The target is an acyl-CoA thioesterase from Terriglobia. Its site comprises a helix, an exposed strand and a nearby loop, approached here by a 65-residue minibinder.

Target sequence: MQREDHIIVKRSHAALHEYPVVISLTVEWGDQDSFAHVNNTVYLKWCETARVAYLGKIGMWQLIRSEGKGPILASLGCNYRRPVTFPDTVQIGARVAKVGKSSFRMEHAVVSMAQDIVVAEADSTLVFVQYEGVKSLPLPPGMREAMAKIEGRSL

Starting binder: MEERLERLREELKSSGIERAYRLPNYIVIFDEDGEPMVVRYDRNIYVFLDPDDEEYREALEEVLR

Backbone model:
């Protein structure tokens, strides 16, 4: 009888240790395109999911729900290092690298559990807006403080 | 559903990782304590659903099925 290995409850590549938020997603067969690898646009959806997890953790959802204020994605970049194939599980880190007056820049690392390597890196810039009219607003002070707490450093 | 949720909570409890699922119209994320967050996305806007919403429960049932 095999007993469960207690030290492998979570397998996280060392690259993810610098990310306060890490999500896990199962790669689906349908994520692959006609070249038999996960389509590049799917990587961006993985990063979006990690970003949503981060926004949830800092309480952004209250502002979105009650006041019609929240982030919009202003830019997104992704460097693809390795293809991913089904079956696999990916882990995606999310962190805030820089906070401006109305904007913040996030970074992501995507790790393939099957390959045990970083397969992509991404960054995004988000702007805090009033959704009606898409007018930029200063980040609430509590939001900057929530980010700093999660990141364990001044922002 | 409760048994599957409790099993997931135990799996996540010491992991330091949140578990995410992408559905056609939702993102479901279980935090490190196994507490769910359900988000409907609509183009550029994220709608974080209230636990009392029927959509919230339906998304959880789909993921935990």
């Amino acid at each position: 009888m095999q007993r469960e290995d207690h030290i492998i409850v979570k397998r996280s590549h060392a690259a993810l240790h610098e990310y306060p938020v890490v999500i896990s997603l199962t790669v689906e067969w349908g994520d692959q395109d006609s070249f038999a690898h996960v389509n590049n646009t799917v990587y961006l959806k993985w990063c979006e999911t990690a970003r949503v997890a981060y926004l949830g953790k800092i309480g952004m959802w209250q502002l979105i729900r009650s006041e019609g204020k929240g982030p919009i994605l202003a830019s997104l970049g992704c460097n693809y290092r390795r293809p991913v194939t089904f079956p696999d599980t990916v882990q995606i880190g999310a962190r805030v690298a820089k906070v401006g007056k109305s904007s913040f820049r996030m970074e992501h690392a995507v790790v393939s559990m099957a390959q045990d390597i970083v397969v992509a890196e991404a960054d995004s810039t988000l702007v805090f807006v009033q959704y009606e009219g898409v007018k930029s607003l200063p980040l609430p002070p509590g939001m900057r403080e929530a980010m700093a707490k999660i990141e364990g450093r001044s922002l | 559903m409760e048994e599957r949720l409790e099993r997931l909570r135990e799996e996540l409890k010491s992991s330091g990782i949140e578990r995410a699922y992408r559905l056609p119209n939702y993102i479901v994320i279980f935090d490190e304590d196994g507490e769910p967050m359900v988000v409907r996305y609509d183009r550029n806007i994220y709608v974080f659903l209230d636990p009392d919403d029927e959509e919230y429960r339906e998304a959880l049932e789909e993921v935990l099925r």

All structures and binding outcomes are computed, not measured. Each variant makes two swaps in the incumbent, the best binder so far, and is compared with it.

Q: Binder Ile17 rests on target Lys10 and Val22 through Ser24, while binder Arg22 bonds to target Lys45, Glu48 and Thr49. Do isoleucine 17 to glutamate and arginine 22 to lysine weaken predicted binding?

A: Yes, greatly. No reliable pose emerges. Charge may suit the greasy strand poorly, or lysine may miss arginine's multiple bonds.

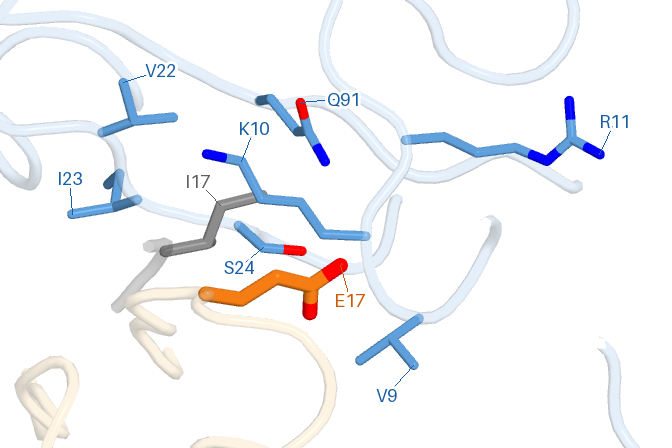
Isoleucine 17 to glutamate, overlaid on the earlier pose near target Lys10 and Ile23, with old side chains gray, new orange and target residues blue. Each close-up shows one of several predicted models, with close polar atoms joined by dashes; a bond that most other predictions lack is treated as absent in the text.

Q: Binder Ser15 touches target Lys10, which binder Gly16 grazes. Would ordering serine 15 to glutamine with glycine 16 to tryptophan give a better predicted binder?

A: No, a far worse one. Its placement is uncertain, perhaps because the loop cannot accommodate the bulk.

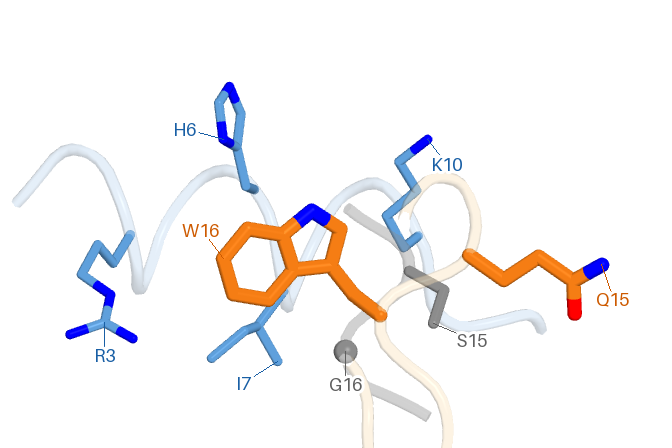
Serine 15 to glutamine and glycine 16 to tryptophan, near target Ile7 and Lys10.

Q: Binder Ile17 lies between the target's loop and strand; binder Tyr41 has no lasting contact. Do isoleucine 17 to valine and tyrosine 41 to arginine strengthen modelled binding?

A: Yes, and both carry forward. Val17 keeps the old contacts and adds target Arg11, while Arg41 brushes target Glu48. Snugger packing or complementary charge could be responsible.

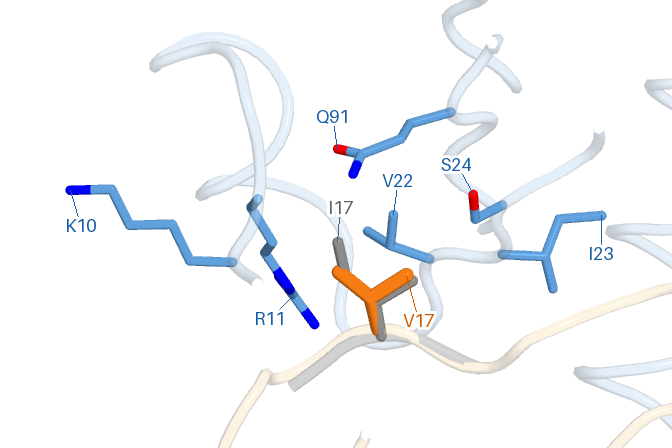
Isoleucine 17 to valine, near target Arg11 and Val22.

Q: Binder Tyr21 grazes target Leu25; binder Tyr46 hydrogen-bonds to target Glu48 and covers Val52 and Leu55. Are tyrosine 21 to phenylalanine and tyrosine 46 to asparagine a predicted improvement?

A: No, a large regression. The binder shifts, with Phe21 meeting target Arg3 and Asp5. Asn46 keeps the hydrogen bond but loses target Leu55, suggesting the ring's coverage matters.

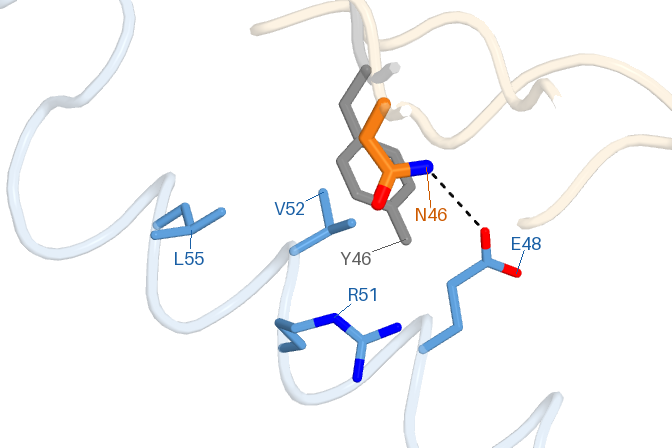
Tyrosine 46 to asparagine, near target Glu48 and Leu55.

Q: Binder Ala20 pairs backbones with target Ser24 and touches Ile23 and Leu25; binder Phe48 covers target Leu55, Gly56 and Trp61. Do alanine 20 to methionine and phenylalanine 48 to valine weaken predicted binding?

A: Yes. In a different pose, Met20 pairs with target His6, and Val48 meets target Trp61, Ile64 and Arg65. Methionine may crowd the original strand pairing.

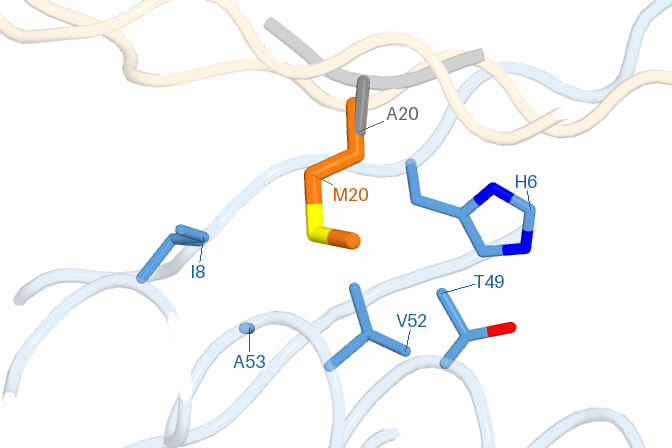
Alanine 20 to methionine near target His6 and Ile8, with the old binder overlaid on the new pose.

Q: Binder Glu11 touches target Val9, and binder Met37 touches target Val52 and Gly56. Would glutamate 11 to leucine with methionine 37 to isoleucine give a better predicted binder?

A: No, a much worse one. The pose moves, Leu11 only skims target Asp5, and Ile37 loses contact. Branched side chains may fit these spots poorly.

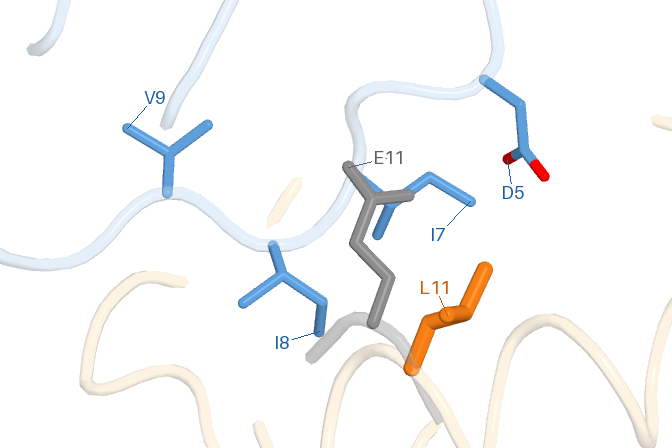
Glutamate 11 to leucine, near target Asp5 and Val9.

Q: Binder Ile45 touches target Tyr131, and binder Tyr46 lies on the target helix. Do isoleucine 45 to asparagine and tyrosine 46 to proline strengthen modelled binding?

A: No, it falls sharply. The binder shifts, Asn45 disengages, and Pro46 merely brushes target Tyr131. Proline removes the ring and probably distorts the binder's strand.

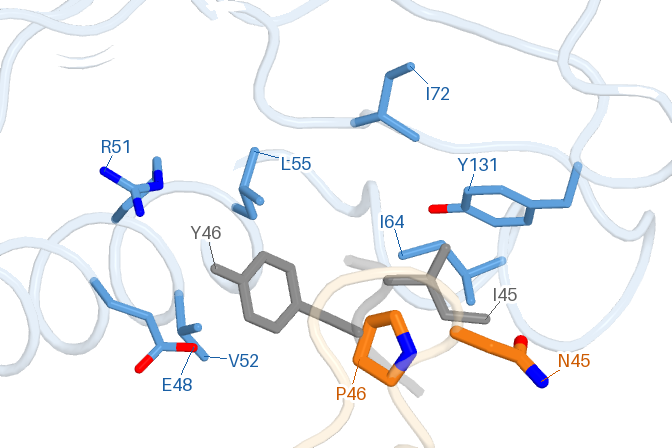
Isoleucine 45 to asparagine and tyrosine 46 to proline, near target Glu48 and Tyr131.

Q: Binder Gly16 makes a backbone hydrogen bond to target Arg11; binder Ile27 covers target Thr49 and Val52. Are glycine 16 to alanine and isoleucine 27 to valine a predicted improvement?

A: No, a steep regression. Ala16 adds a backbone bond to target Val9, but Val27 loses target Val52, and binder Arg22 and Tyr46 release target Glu48. Loosened helix packing may explain it.

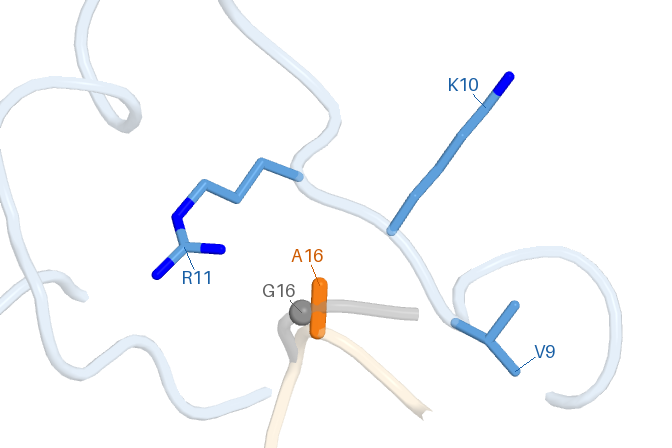
Glycine 16 to alanine, near target Val9 and Arg11.

Q: Binder Arg19 and Ala20 both contact target Ser24. Do arginine 19 to serine and alanine 20 to leucine weaken predicted binding?

A: Yes, severely. The pose shifts, Ser19 grazes target His6 and Ile7, and Leu20 pairs with target His6. As with methionine, bulk at binder position 20 seems to displace the strand.

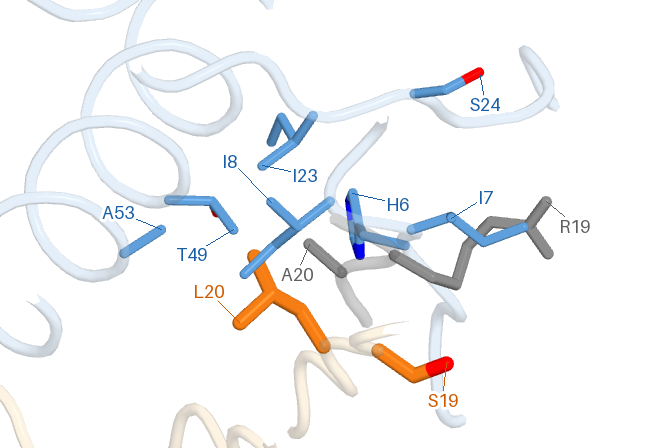
Arginine 19 to serine and alanine 20 to leucine, near target His6 and Ser24.

Q: Binder Ser14 has no steady partner; binder Glu18 pairs backbones with target Val22 and Ser24 and salt-bridges Lys57. Would serine 14 to alanine with glutamate 18 to methionine give a better predicted binder?

A: No, an equivalent one, so the incumbent stays. Ala14 remains free. Met18 keeps the pairing and packs against target Val21, Ile23 and Lys57, while binder Glu32 takes over the salt bridge. Lost contacts with target Val9 and Val52 may offset this.

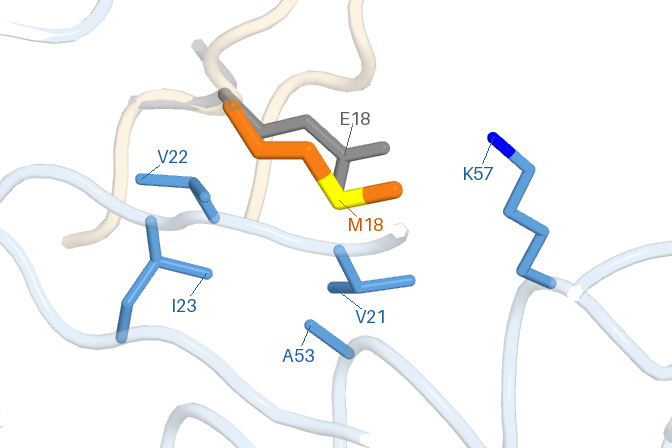
Glutamate 18 to methionine, near target Val21 and Lys57.

Q: Binder Gly16 bonds to target Arg11, and binder Val39 touches target Val52. Do glycine 16 to isoleucine and valine 39 to lysine strengthen modelled binding?

A: No, it gets much weaker, with no dependable pose. The loop may need glycine's flexibility, and lysine brings charge to a hydrophobic contact.

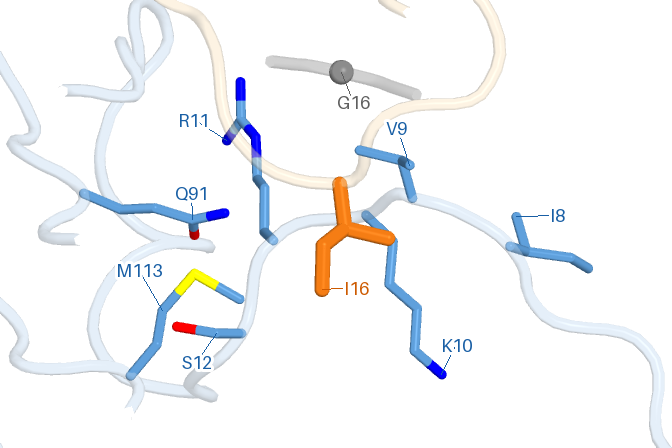
Glycine 16 to isoleucine, overlaid on the earlier pose near target Lys10 and Arg11.

Q: Binder Arg7 lacks a steady contact; binder Glu18 still bridges to target Lys57. Are arginine 7 to glutamate and glutamate 18 to methionine a predicted improvement?

A: Yes, and this variant becomes the incumbent. Met18 covers target Val21 and Ile23, and binder Glu32 again meets target Lys57. Glu7 has no lasting partner, so contacts do not readily explain why this methionine variant fares better than the earlier one.

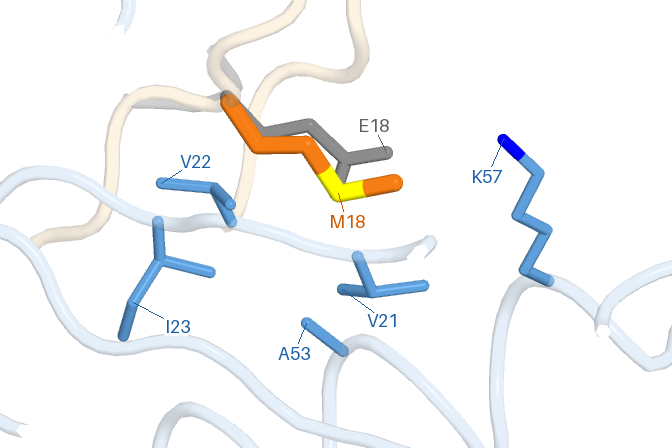
Glutamate 18 to methionine, near target Val21 and Ile23.

Q: Binder Glu7 is free, while binder Arg22 engages target Lys45, Glu48 and Thr49. Do glutamate 7 to glycine and arginine 22 to alanine weaken predicted binding?

A: Yes. Gly7 stays free and Ala22 only skims target Leu25. Losing arginine's polar network is the likely cost, though glycine may also loosen the binder's helix.

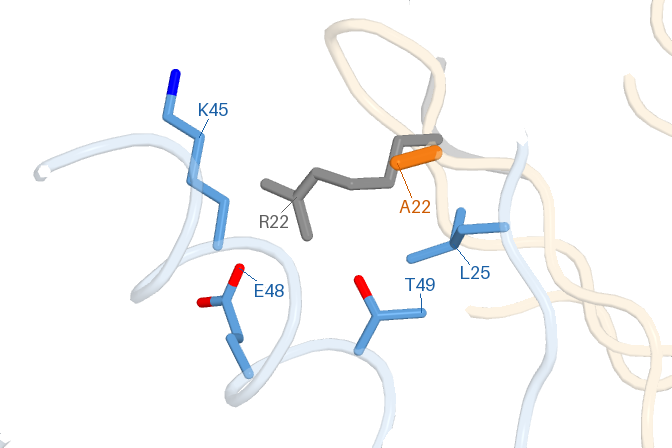
Arginine 22 to alanine, near target Lys45, Glu48 and Thr49.

Q: Binder Ile29 covers target Val52 and Ala53; binder Arg41 brushes target Glu48. Would isoleucine 29 to leucine with arginine 41 to glutamate give a better predicted binder?

A: No, a worse one. Leu29 keeps both contacts, but Glu41 has none, perhaps repelled by target Glu48. Binder Met18 also slips off target Val21.

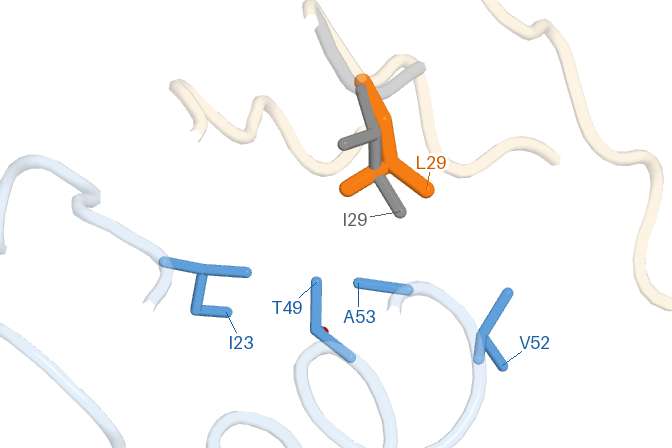
Isoleucine 29 to leucine, near target Val52 and Ala53.

Q: Binder Glu11 touches target Val9, and binder Arg41 sits near target Glu48. Do glutamate 11 to arginine and arginine 41 to phenylalanine strengthen modelled binding?

A: No, it drops greatly, and no trustworthy pose appears. Arginine may be unwelcome by the target's basic loop, while phenylalanine forfeits a favorable charge.

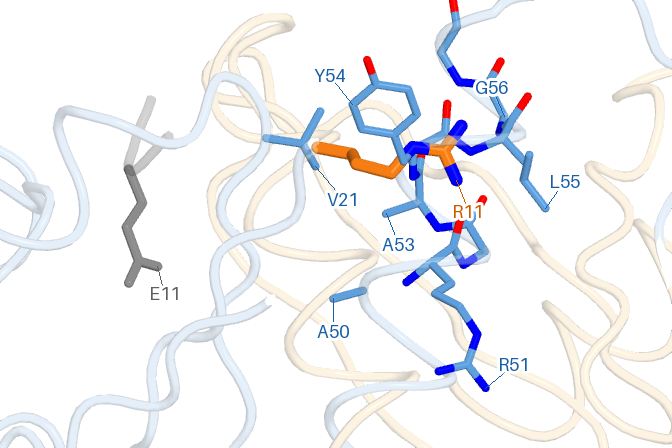
Glutamate 11 to arginine, overlaid on the earlier pose, with target Val21, Val52 and Lys57.

Q: Binder Glu11 touches target Val9; binder Phe48 covers target Leu55, Gly56 and Trp61. Are glutamate 11 to alanine and phenylalanine 48 to glutamate a predicted improvement?

A: Yes, and both are kept. Ala11 packs against target Ile7 and Val9, joined by binder Leu8 and Leu12, and binder Ser15 pairs with target Ser12. Binder Glu48 gives up the ring's packing and makes a backbone hydrogen bond to target Arg65. Small alanine may let the binder's helix settle closer, though neither swap is tested alone.

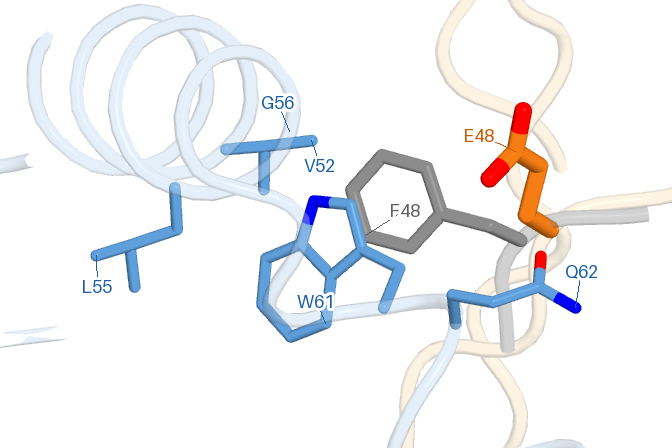
Phenylalanine 48 to glutamate, near target Leu55 and Trp61.

Q: Binder Ser15 pairs with target Ser12; binder Met18 covers target Val21, Ile23 and Lys57. Do serine 15 to aspartate and methionine 18 to leucine weaken predicted binding?

A: Yes. Asp15 moves to target Ile8 and Val9, and binder Leu8 and Ala11 lose their contacts. Leu18 retains the backbone pairing but packs only on target Ile23, perhaps lacking methionine's reach.

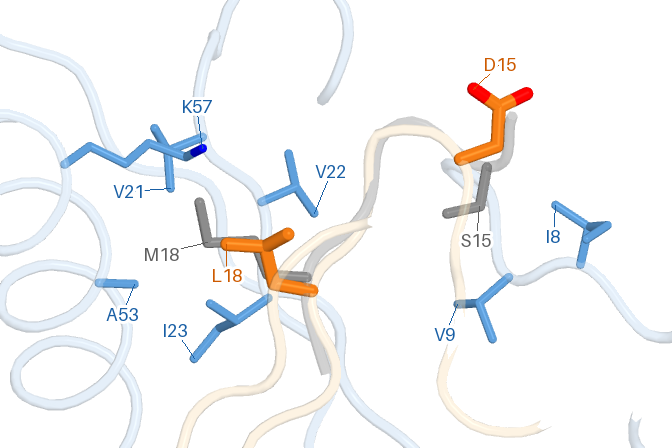
Serine 15 to aspartate and methionine 18 to leucine, near target Val9 and Ile23.

Q: Binder Ala20 nestles against target Ile23 and Leu25, and binder Ile27 against target Thr49 and Val52. Would alanine 20 to methionine with isoleucine 27 to tyrosine give a better predicted binder?

A: No, a far worse one, without a credible pose. Two larger side chains probably overfill this close interface.

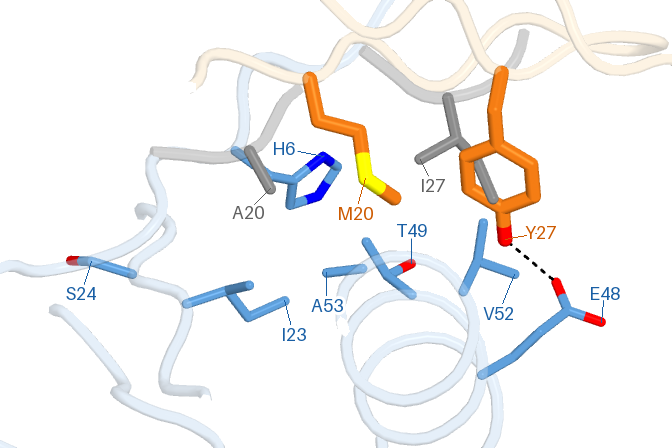
Alanine 20 to methionine and isoleucine 27 to tyrosine, near target Ile23 and Val52.

Q: Binder Leu8 touches target Ile7; binder Tyr46 bonds to target Glu48 and covers Val52 and Trp61. Do leucine 8 to tyrosine and tyrosine 46 to asparagine strengthen modelled binding?

A: No, it weakens. Tyr8 still touches target Ile7, but Asn46 retains only target Trp61. Asparagine again seems too small to replace the ring.

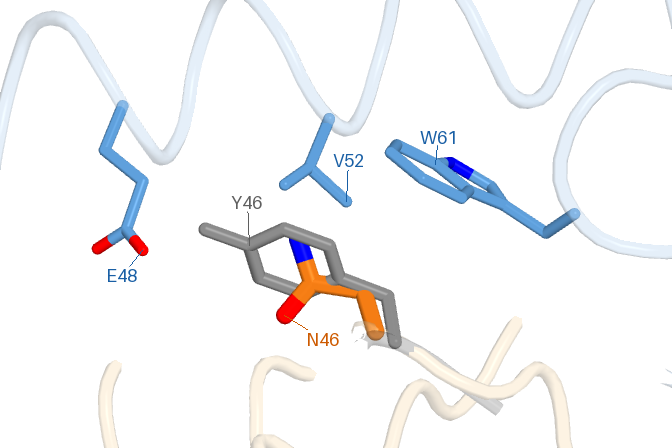
Tyrosine 46 to asparagine, near target Glu48, Val52 and Trp61.

The best design is this last incumbent, predicted to bind far better than the start, with a confidently modelled interface. It carries Glu7, Ala11, Val17, Met18, Arg41 and Glu48.

Final binder: MEERLEELREALKSSGVMRAYRLPNYIVIFDEDGEPMVVRRDRNIYVELDPDDEEYREALEEVLR

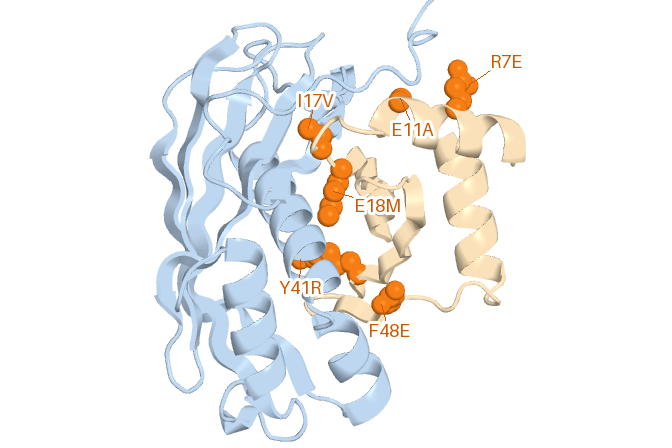
The final complex, with the target pale blue, the binder pale orange and changed side chains as orange spheres.

Because swaps come in pairs, preferences at single positions remain inferences. The predictions favor a binder strand paired with target Val22 and Ser24, with compact, hydrophobic Val17, long Met18 and small Ala20. Ahead of that strand, they favor binder Gly16 and Ser15 in the loop, and a small Ala11 that lets the helix cover target Ile7 and Val9.

Against the target helix, they favor medium-sized hydrophobic side chains at binder positions 27, 29, 37 and 39. Binder Arg22, Arg41 and Tyr46 surround target Glu48 with positive charge and hydrogen bonds, Tyr46 adds aromatic packing, and binder Glu32 answers target Lys57. The predictions discourage side chains at binder position 16, bulk at 20, charge at 17 or 39, an acid at 41, and losing Arg22 or the ring of Tyr46.